# Reading an antibody interface with a ribosomal subunit interface protein

The starting design was an antibody Fv modelled against a bacterial ribosomal subunit interface protein, lying across several strands, their adjoining loops and the end of a helix.

Target: MRVSIAARSFKASNKLQDYATTEVQRLKKYFDNIIDCDIILSYQKENKTCEILLTVYGTVLKAKDQKDDFYKSINSTVNKLEQQVKKYKQKMRKR

Starting design: VH: QVQLVQSGAEVKKPGASVKVSCKAFGYTLTNYMMHWVRQAPGQGLEWVGWIHAKYSKINYAQKFQGRVTMTRDTSISTAYMELSRLRSDDTAVYYCARTNERTGGMDIWGQGTMVTVSS VL: DIQMTQSPSSVSASVGDRVTIACRASESVNKYLNWYQQRPGKAPQLLIYAASNLQSGVPSRFSGSGSGTDFTLTINSLQPEDFATYYCQQYKSLPITFGGGTKLEIK

Co-folded model of the target and the binder:
Amino acid sequence: MRVSIAARSFKASNKLQDYATTEVQRLKKYFDNIIDCDIILSYQKENKTCEILLTVYGTVLKAKDQKDDFYKSINSTVNKLEQQVKKYKQKMRKR
Amino acid sequence: QVQLVQSGAEVKKPGASVKVSCKAFGYTLTNYMMHWVRQAPGQGLEWVGWIHAKYSKINYAQKFQGRVTMTRDTSISTAYMELSRLRSDDTAVYYCARTNERTGGMDIWGQGTMVTVSS
Amino acid sequence: DIQMTQSPSSVSASVGDRVTIACRASESVNKYLNWYQQRPGKAPQLLIYAASNLQSGVPSRFSGSGSGTDFTLTINSLQPEDFATYYCQQYKSLPITFGGGTKLEIK
């Protein structure tokens, strides 16, 4: 799984980037054919937004959330993606 | 009936560009990954890249990076592949193909578009 | 890049024969391997997905096996319409890569 992080109009610290990278690795527990994970971090005033595009071979899964803190928004977005990955894997098994 | 219909054959000179279209019938273009795959005469299959029409997620094979552009127009259910700075070894049949998200296989292919680059 | 090596590059066989085609990946692709049939002048068609699953509408004489790096396509009781070139394709990682193909000729 290739991971990329883009910070829009700010410089993400190494600590924040490491946290984001570590958090998305949890998704591999549920599906082992994740191709790309594109993490987009942005903020406006107090709103810290995390958007993640998760590319699997057959489609793209997307989640987005905003909190007052990037660690919270990353965690929340990954939790939303986890549910989508579980549903995607279940659809493949029903095949 | 689900099908992909590609634009007609092209003859180009070296240095020119070509834009191949791929129109989808019987399914929603934005729900699937679209691949572009080429085959030189008498040769095997070579992946050019893919596009997800909804999120515009694109990846190209490294050898085409900088020369290929994949786009789509969802209003007419059509995907495009444009290849620039053509050279004779770009002569091939170019296929579009849809991935089935459950199987991971390219289950629907266009009929192919022959692109001939002659000096 | 994951290189896919097919063998043999061509094979001649008679109607009714059993034919096997091998595909080897340069690193593990788990079960993320597809097989395609391409008849002369036609687009490829999906036969097998995820190493061993038969695509809808494909005759049961086709089967796939393997995981990791070594994969096999088997055609039991070869028919005249099976004259084609066969390709394996990995989808474990980008770039997507195909084997070089195996041309099956009917005697």

Residues are numbered sequentially along each chain. Target Tyr57 sat between the two domains, surrounded by VH His35, Trp50 and Thr99 and VL Tyr91 and Ile96. VH Lys57 formed salt bridges with target Asp36 and Asp38, VL Tyr32 lay against target Asp32 and Asn33, and CDR-H3 reached the target's helix at Lys91.

All structures and outcomes were computed, with each effect judged from the predicted interface and nothing measured in a laboratory. Every step began from the incumbent, the best design so far, and only improvements were carried forward.

## Step 1

VH E101D with VL Y49F/S93V came out about level with the starting design. The shorter VH Asp101 kept the salt bridge to target Lys91 but left Gly58 and Tyr88. VL Phe49, lacking a hydroxyl, lost the hydrogen bond to target Arg95, suggesting that this contact was dispensable.

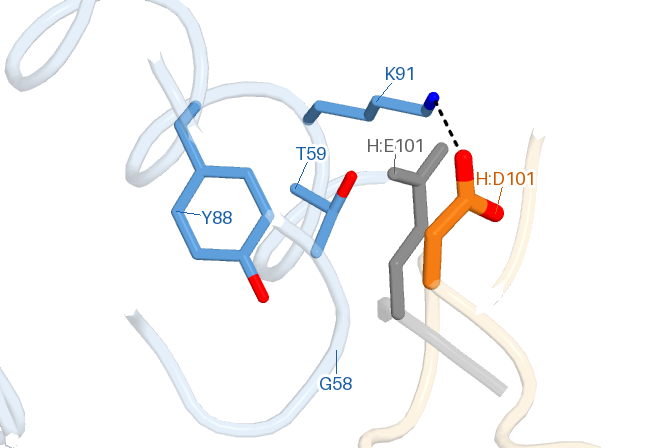
VH E101D beside target Gly58, Tyr88 and Lys91, with the old side chain gray, the new one orange and target residues blue. Each close-up shows one of several predicted models, with close polar atoms joined by dashes; a bond that most other predictions lack is treated as absent in the text.

## Step 2

VH N59Y/E101D with VL Y49F left the prediction essentially unchanged. The repeated substitutions behaved as before, while VH Tyr59 in CDR-H2 gave up asparagine's hydrogen bond to target Asp36, apparently at little cost.

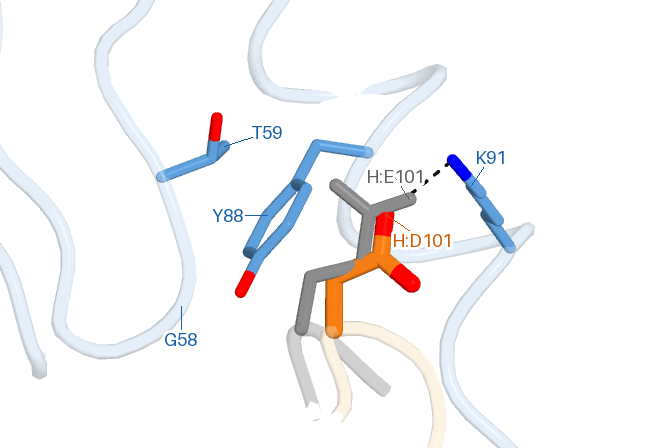
VH E101D with target Gly58, Thr59, Tyr88 and Lys91.

## Step 3

VH T99W with VL Y32N/Y49W was far inferior by the score. Previously, VH Thr99 had touched target Tyr57 and Gly58, and the two VL tyrosines had hydrogen-bonded to target Asp32 and Arg95. The variant could not be placed reliably, so its contacts offered no explanation.

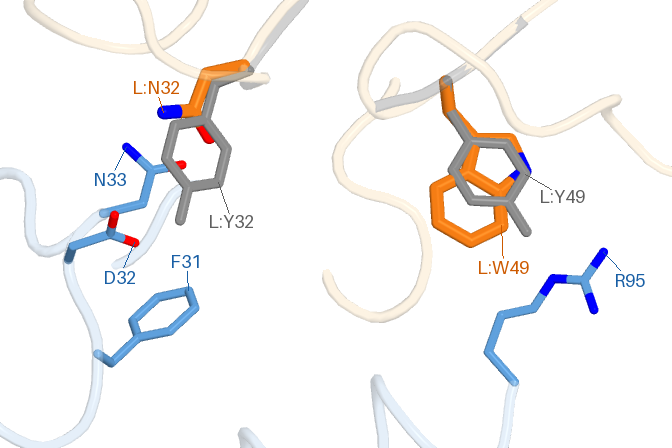
VL Y32N/Y49W overlaid on the incumbent's pose, near target Asp32, Asn33 and Arg95.

## Step 4

VH H35Y/E101H with VL Y49W roughly tied with the incumbent. VH His101 traded the salt bridge to target Lys91 for contact with Thr59, VH Tyr35 only grazed target Tyr57, and VL Trp49 left target Arg95. The salt bridge therefore seemed replaceable.

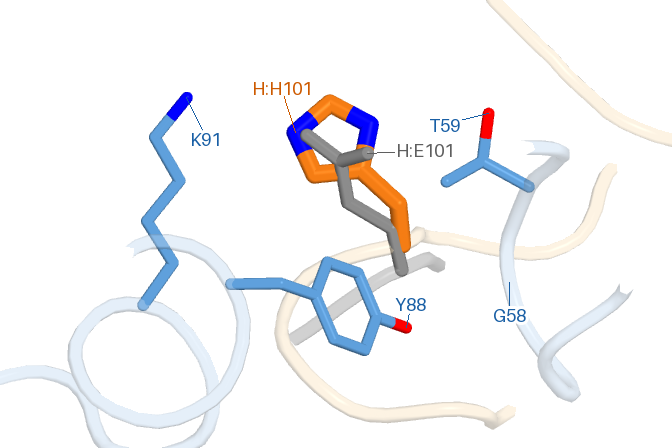
VH E101H near target Gly58, Thr59, Tyr88 and Lys91.

## Step 5

VH G104Q was predicted to bind more tightly and became the incumbent. Glycine at this CDR-H3 position had scarcely reached target Tyr57, whereas glutamine rested against both Tyr57 and Met92. This lone substitution earned the credit, probably by filling space between the target's loop and helix.

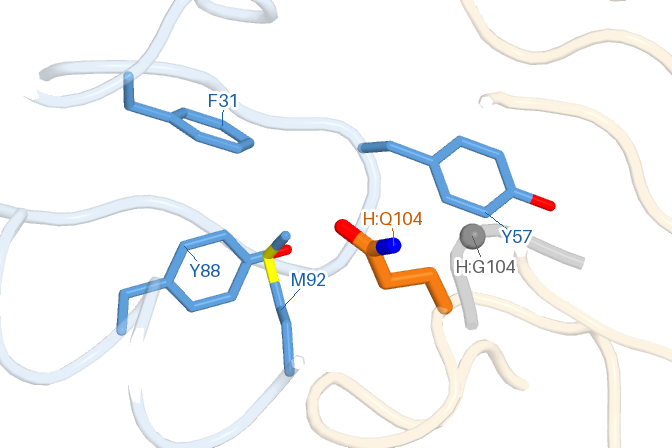
VH G104Q among target Phe31, Tyr57, Tyr88 and Met92.

## Step 6

VH M33F/R102F with VL K92S came out ahead in the prediction, and all three were kept. In CDR-H1, VH Phe33 extended methionine's contact with target Thr59 to Thr55 and Val60. VH Arg102 had met target Lys94 and Arg95; phenylalanine instead covered Tyr88, Lys91, Met92 and Arg95, whose ring and long carbon chains plausibly suited an uncharged aromatic partner. VL position 92 remained a marginal contact. The gain could not be assigned to any single substitution.

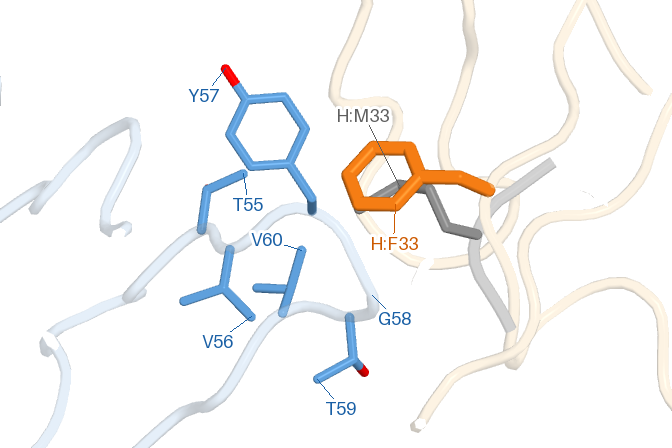
VH M33F beside the target segment from Thr55 to Val60.

## Step 7

VH L29F/N31Y/M106I made no appreciable difference to the prediction. VH positions 29 and 106 had no lasting target contact before or after, and Tyr31, like asparagine, merely brushed target Thr59. Larger side chains here apparently added little interface.

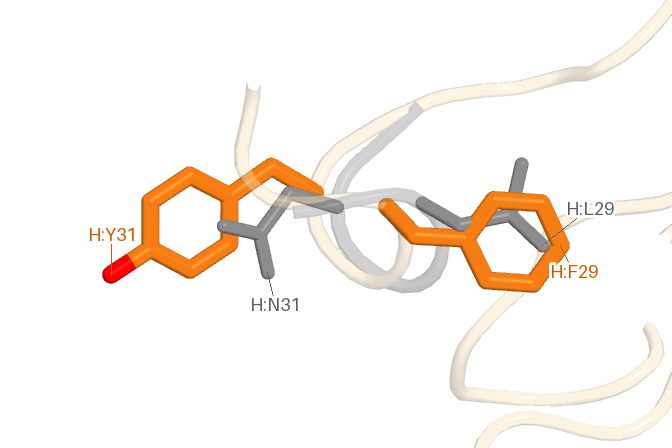
VH L29F/N31Y, with no target residue near enough to draw.

## Step 8

VH F33S with VL S92G/I96L was a much poorer predicted binder. VH Ser33 lost the ring's packing against target Thr55, Thr59 and Val60, while both VL positions kept similar contacts. Uncovering that strand surface was the likeliest cause, although it was not tested alone.

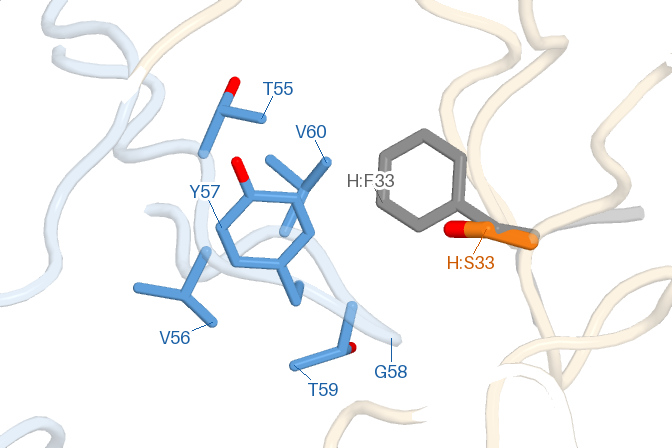
VH F33S with target Thr55, Thr59 and Val60.

## Step 9

VH F102E with VL Y32H/S93F fell far behind in the prediction. VH Glu102 retained only target Lys91 from phenylalanine's broad patch, suggesting that opposite charge could not replace packing. VL His32 preserved tyrosine's contacts, but VL Phe93 lost a backbone hydrogen bond to target Tyr57, another possible cost.

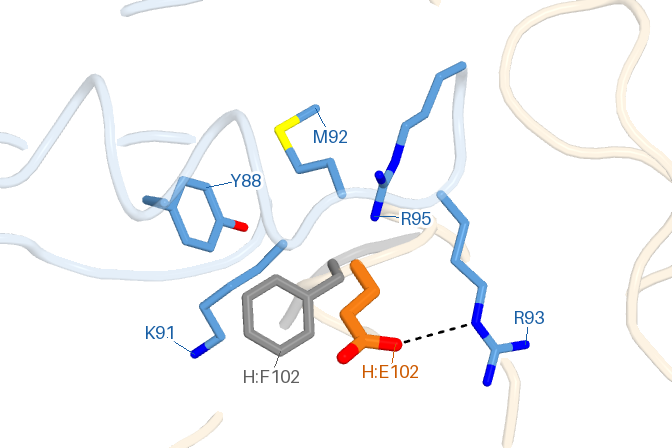
VH F102E beside target Tyr88, Lys91, Met92 and Arg95.

## Step 10

With VH E101I/F102Y/M106I, predicted binding stayed about the same. VH Tyr102 covered the same helix patch as phenylalanine, and VH Ile106 only skimmed target Tyr57. VH Ile101 kept its backbone hydrogen bond to target Tyr88, an interaction that needs no particular side chain.

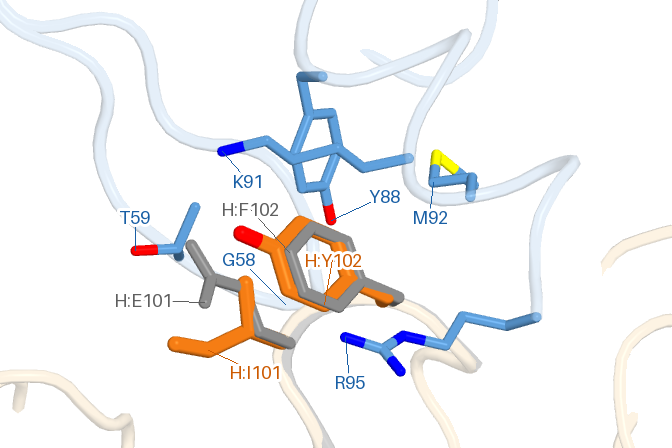
VH E101I/F102Y near target Thr59, Tyr88, Lys91 and Met92.

## Step 11

VH E101I alone was on a par with the incumbent. Like glutamate, isoleucine touched target Thr59 and bonded through its backbone to Tyr88. The negative charge thus appeared unnecessary, and a hydrophobic replacement brought no clear benefit by itself.

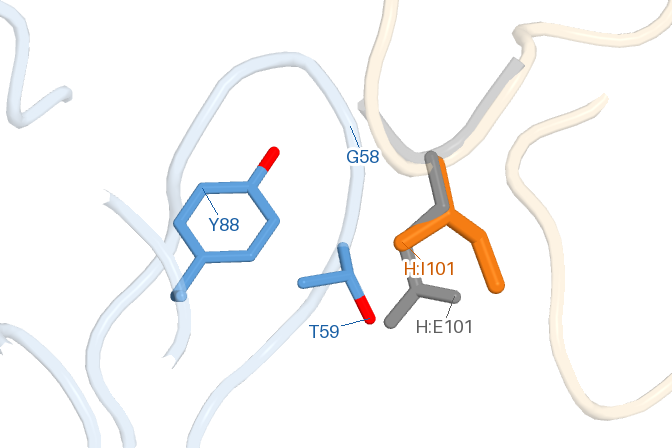
VH E101I with target Gly58, Thr59 and Tyr88.

## Step 12

VH K57T/T99M with VL L94F was predicted to bind much more weakly. Short, neutral VH Thr57 lost the salt bridges to target Asp36 and Asp38, and VL Phe94 lost a backbone hydrogen bond to target Tyr57. These losses probably outweighed the closer packing of VH Met99 against target Tyr57 and Gly58, though that added bulk might itself have hurt.

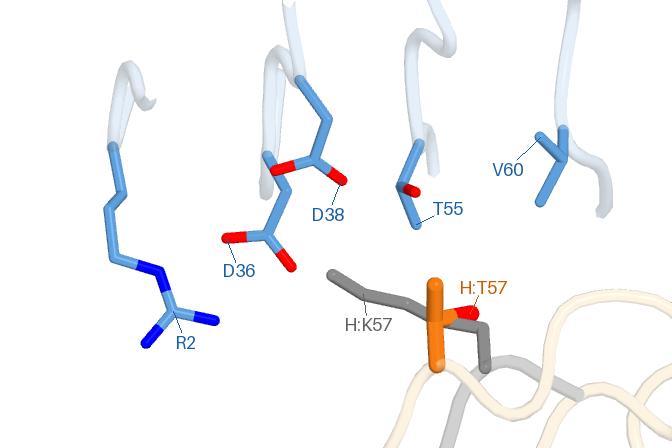
VH K57T near target Asp36, Asp38, Thr55 and Val60.

## Step 13

VH E101P/Q104G with VL S92N proved far inferior by the score. VH Pro101 left target Thr59, and VH Gly104 surrendered the packing against target Tyr57, while VL Asn92 gained a backbone hydrogen bond to target Asn33. Undoing step 5 was a likely cause, and proline's rigidity may have contributed.

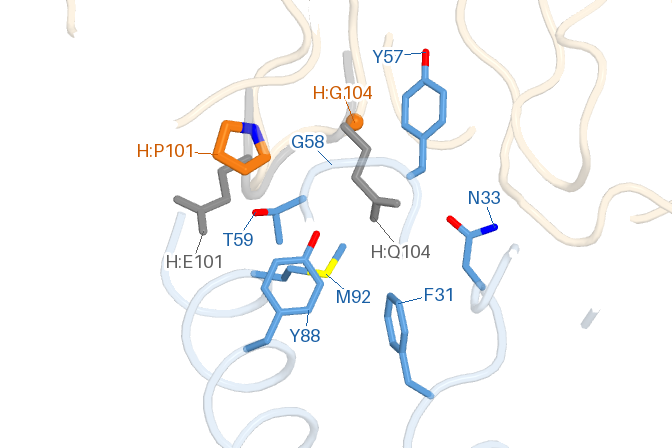
VH E101P/Q104G among target Tyr57, Thr59, Tyr88 and Met92.

## Step 14

VH E101L/F102Y with VL I96T was a comparable predicted binder. VH Leu101 left target Thr59 but kept its backbone bond to Tyr88, VH Tyr102 held the helix patch, and the smaller VL Thr96 still reached target Tyr57.

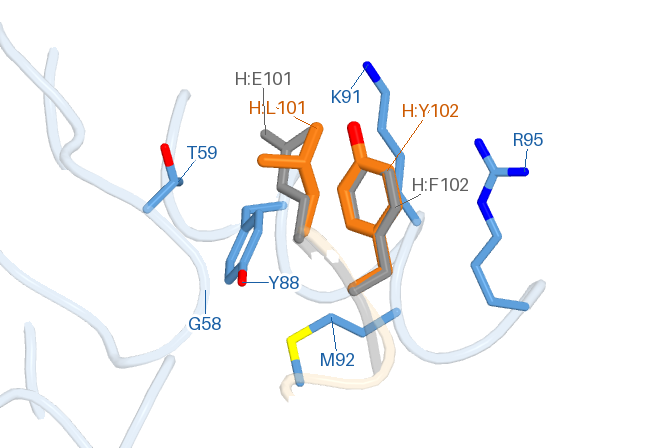
VH E101L/F102Y beside target Thr59, Tyr88, Lys91 and Met92.

## Step 15

VH H52I with VL Y32N/S93L came out behind in the prediction. VH Ile52 still touched target Val60. VL Asn32 kept the hydrogen bond to target Asp32 but lost the ring's packing against Asp32 and Asn33, while VL Leu93 lost the backbone bond to target Tyr57. Either VL change could have been responsible.

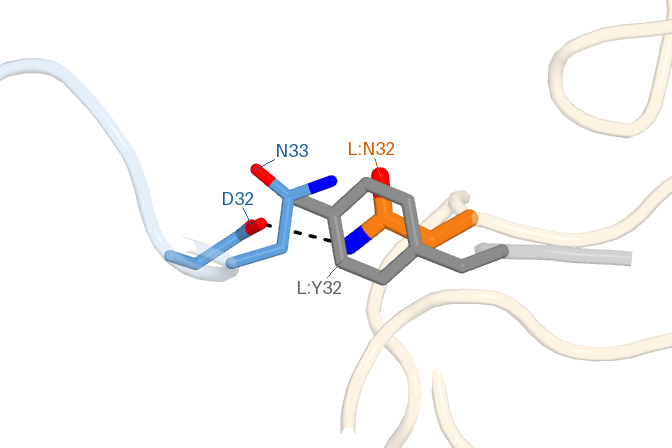
VL Y32N with target Asp32 and Asn33.

## Step 16

VH E101I with VL L94M/I96L was superior by the score and replaced the incumbent. VH Ile101 and VL Leu96 kept their predecessors' contacts, and VL Met94 left target Ile35 but stayed against Tyr57. VL Ser92 gained a backbone hydrogen bond to target Tyr57, and VH Thr99 settled against target Gly58. Since E101I alone had been neutral, the CDR-L3 pair probably contributed, perhaps by adjusting the loop's fit.

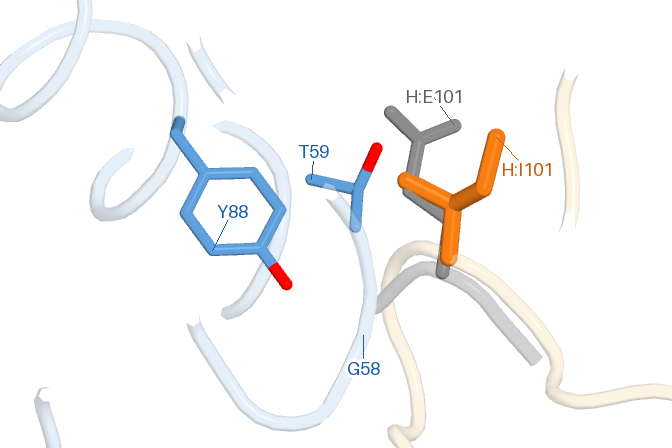
VH E101I near target Gly58, Thr59 and Tyr88.

## The resulting design

Step 16 gave the best design overall, a far better predicted binder than the start. It carried VH M33F/E101I/R102F/G104Q and VL K92S/L94M/I96L.

Final design: VH: QVQLVQSGAEVKKPGASVKVSCKAFGYTLTNYFMHWVRQAPGQGLEWVGWIHAKYSKINYAQKFQGRVTMTRDTSISTAYMELSRLRSDDTAVYYCARTNIFTQGMDIWGQGTMVTVSS VL: DIQMTQSPSSVSASVGDRVTIACRASESVNKYLNWYQQRPGKAPQLLIYAASNLQSGVPSRFSGSGSGTDFTLTINSLQPEDFATYYCQQYSSMPLTFGGGTKLEIK

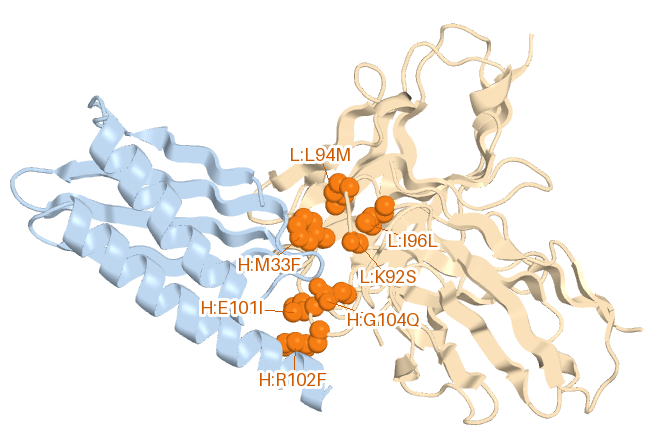
The whole final complex, with the target pale blue, the binder pale orange and side chains differing from the start as orange spheres.

## What the target wanted

The predictions favored enclosing target Tyr57, with glutamine at VH 104, aliphatic side chains at VL 94 and 96, and hydrogen bonds from the backbone of VL 92 to 94. Around it they favored aromatic rings: at VH 33 over target Thr55, Thr59 and Val60, at VH 102 against the helix, and at VL 32 beside target Asp32 and Asn33. Positive charge at VH 57 suited target Asp36 and Asp38, whereas VH 101 accepted acidic and hydrophobic residues alike.

The changes to avoid, all inferred from combined substitutions, were small or acidic replacements for those rings, loss of VH Lys57, a return to glycine at VH 104, and bulky residues at VH 99 or VL 93.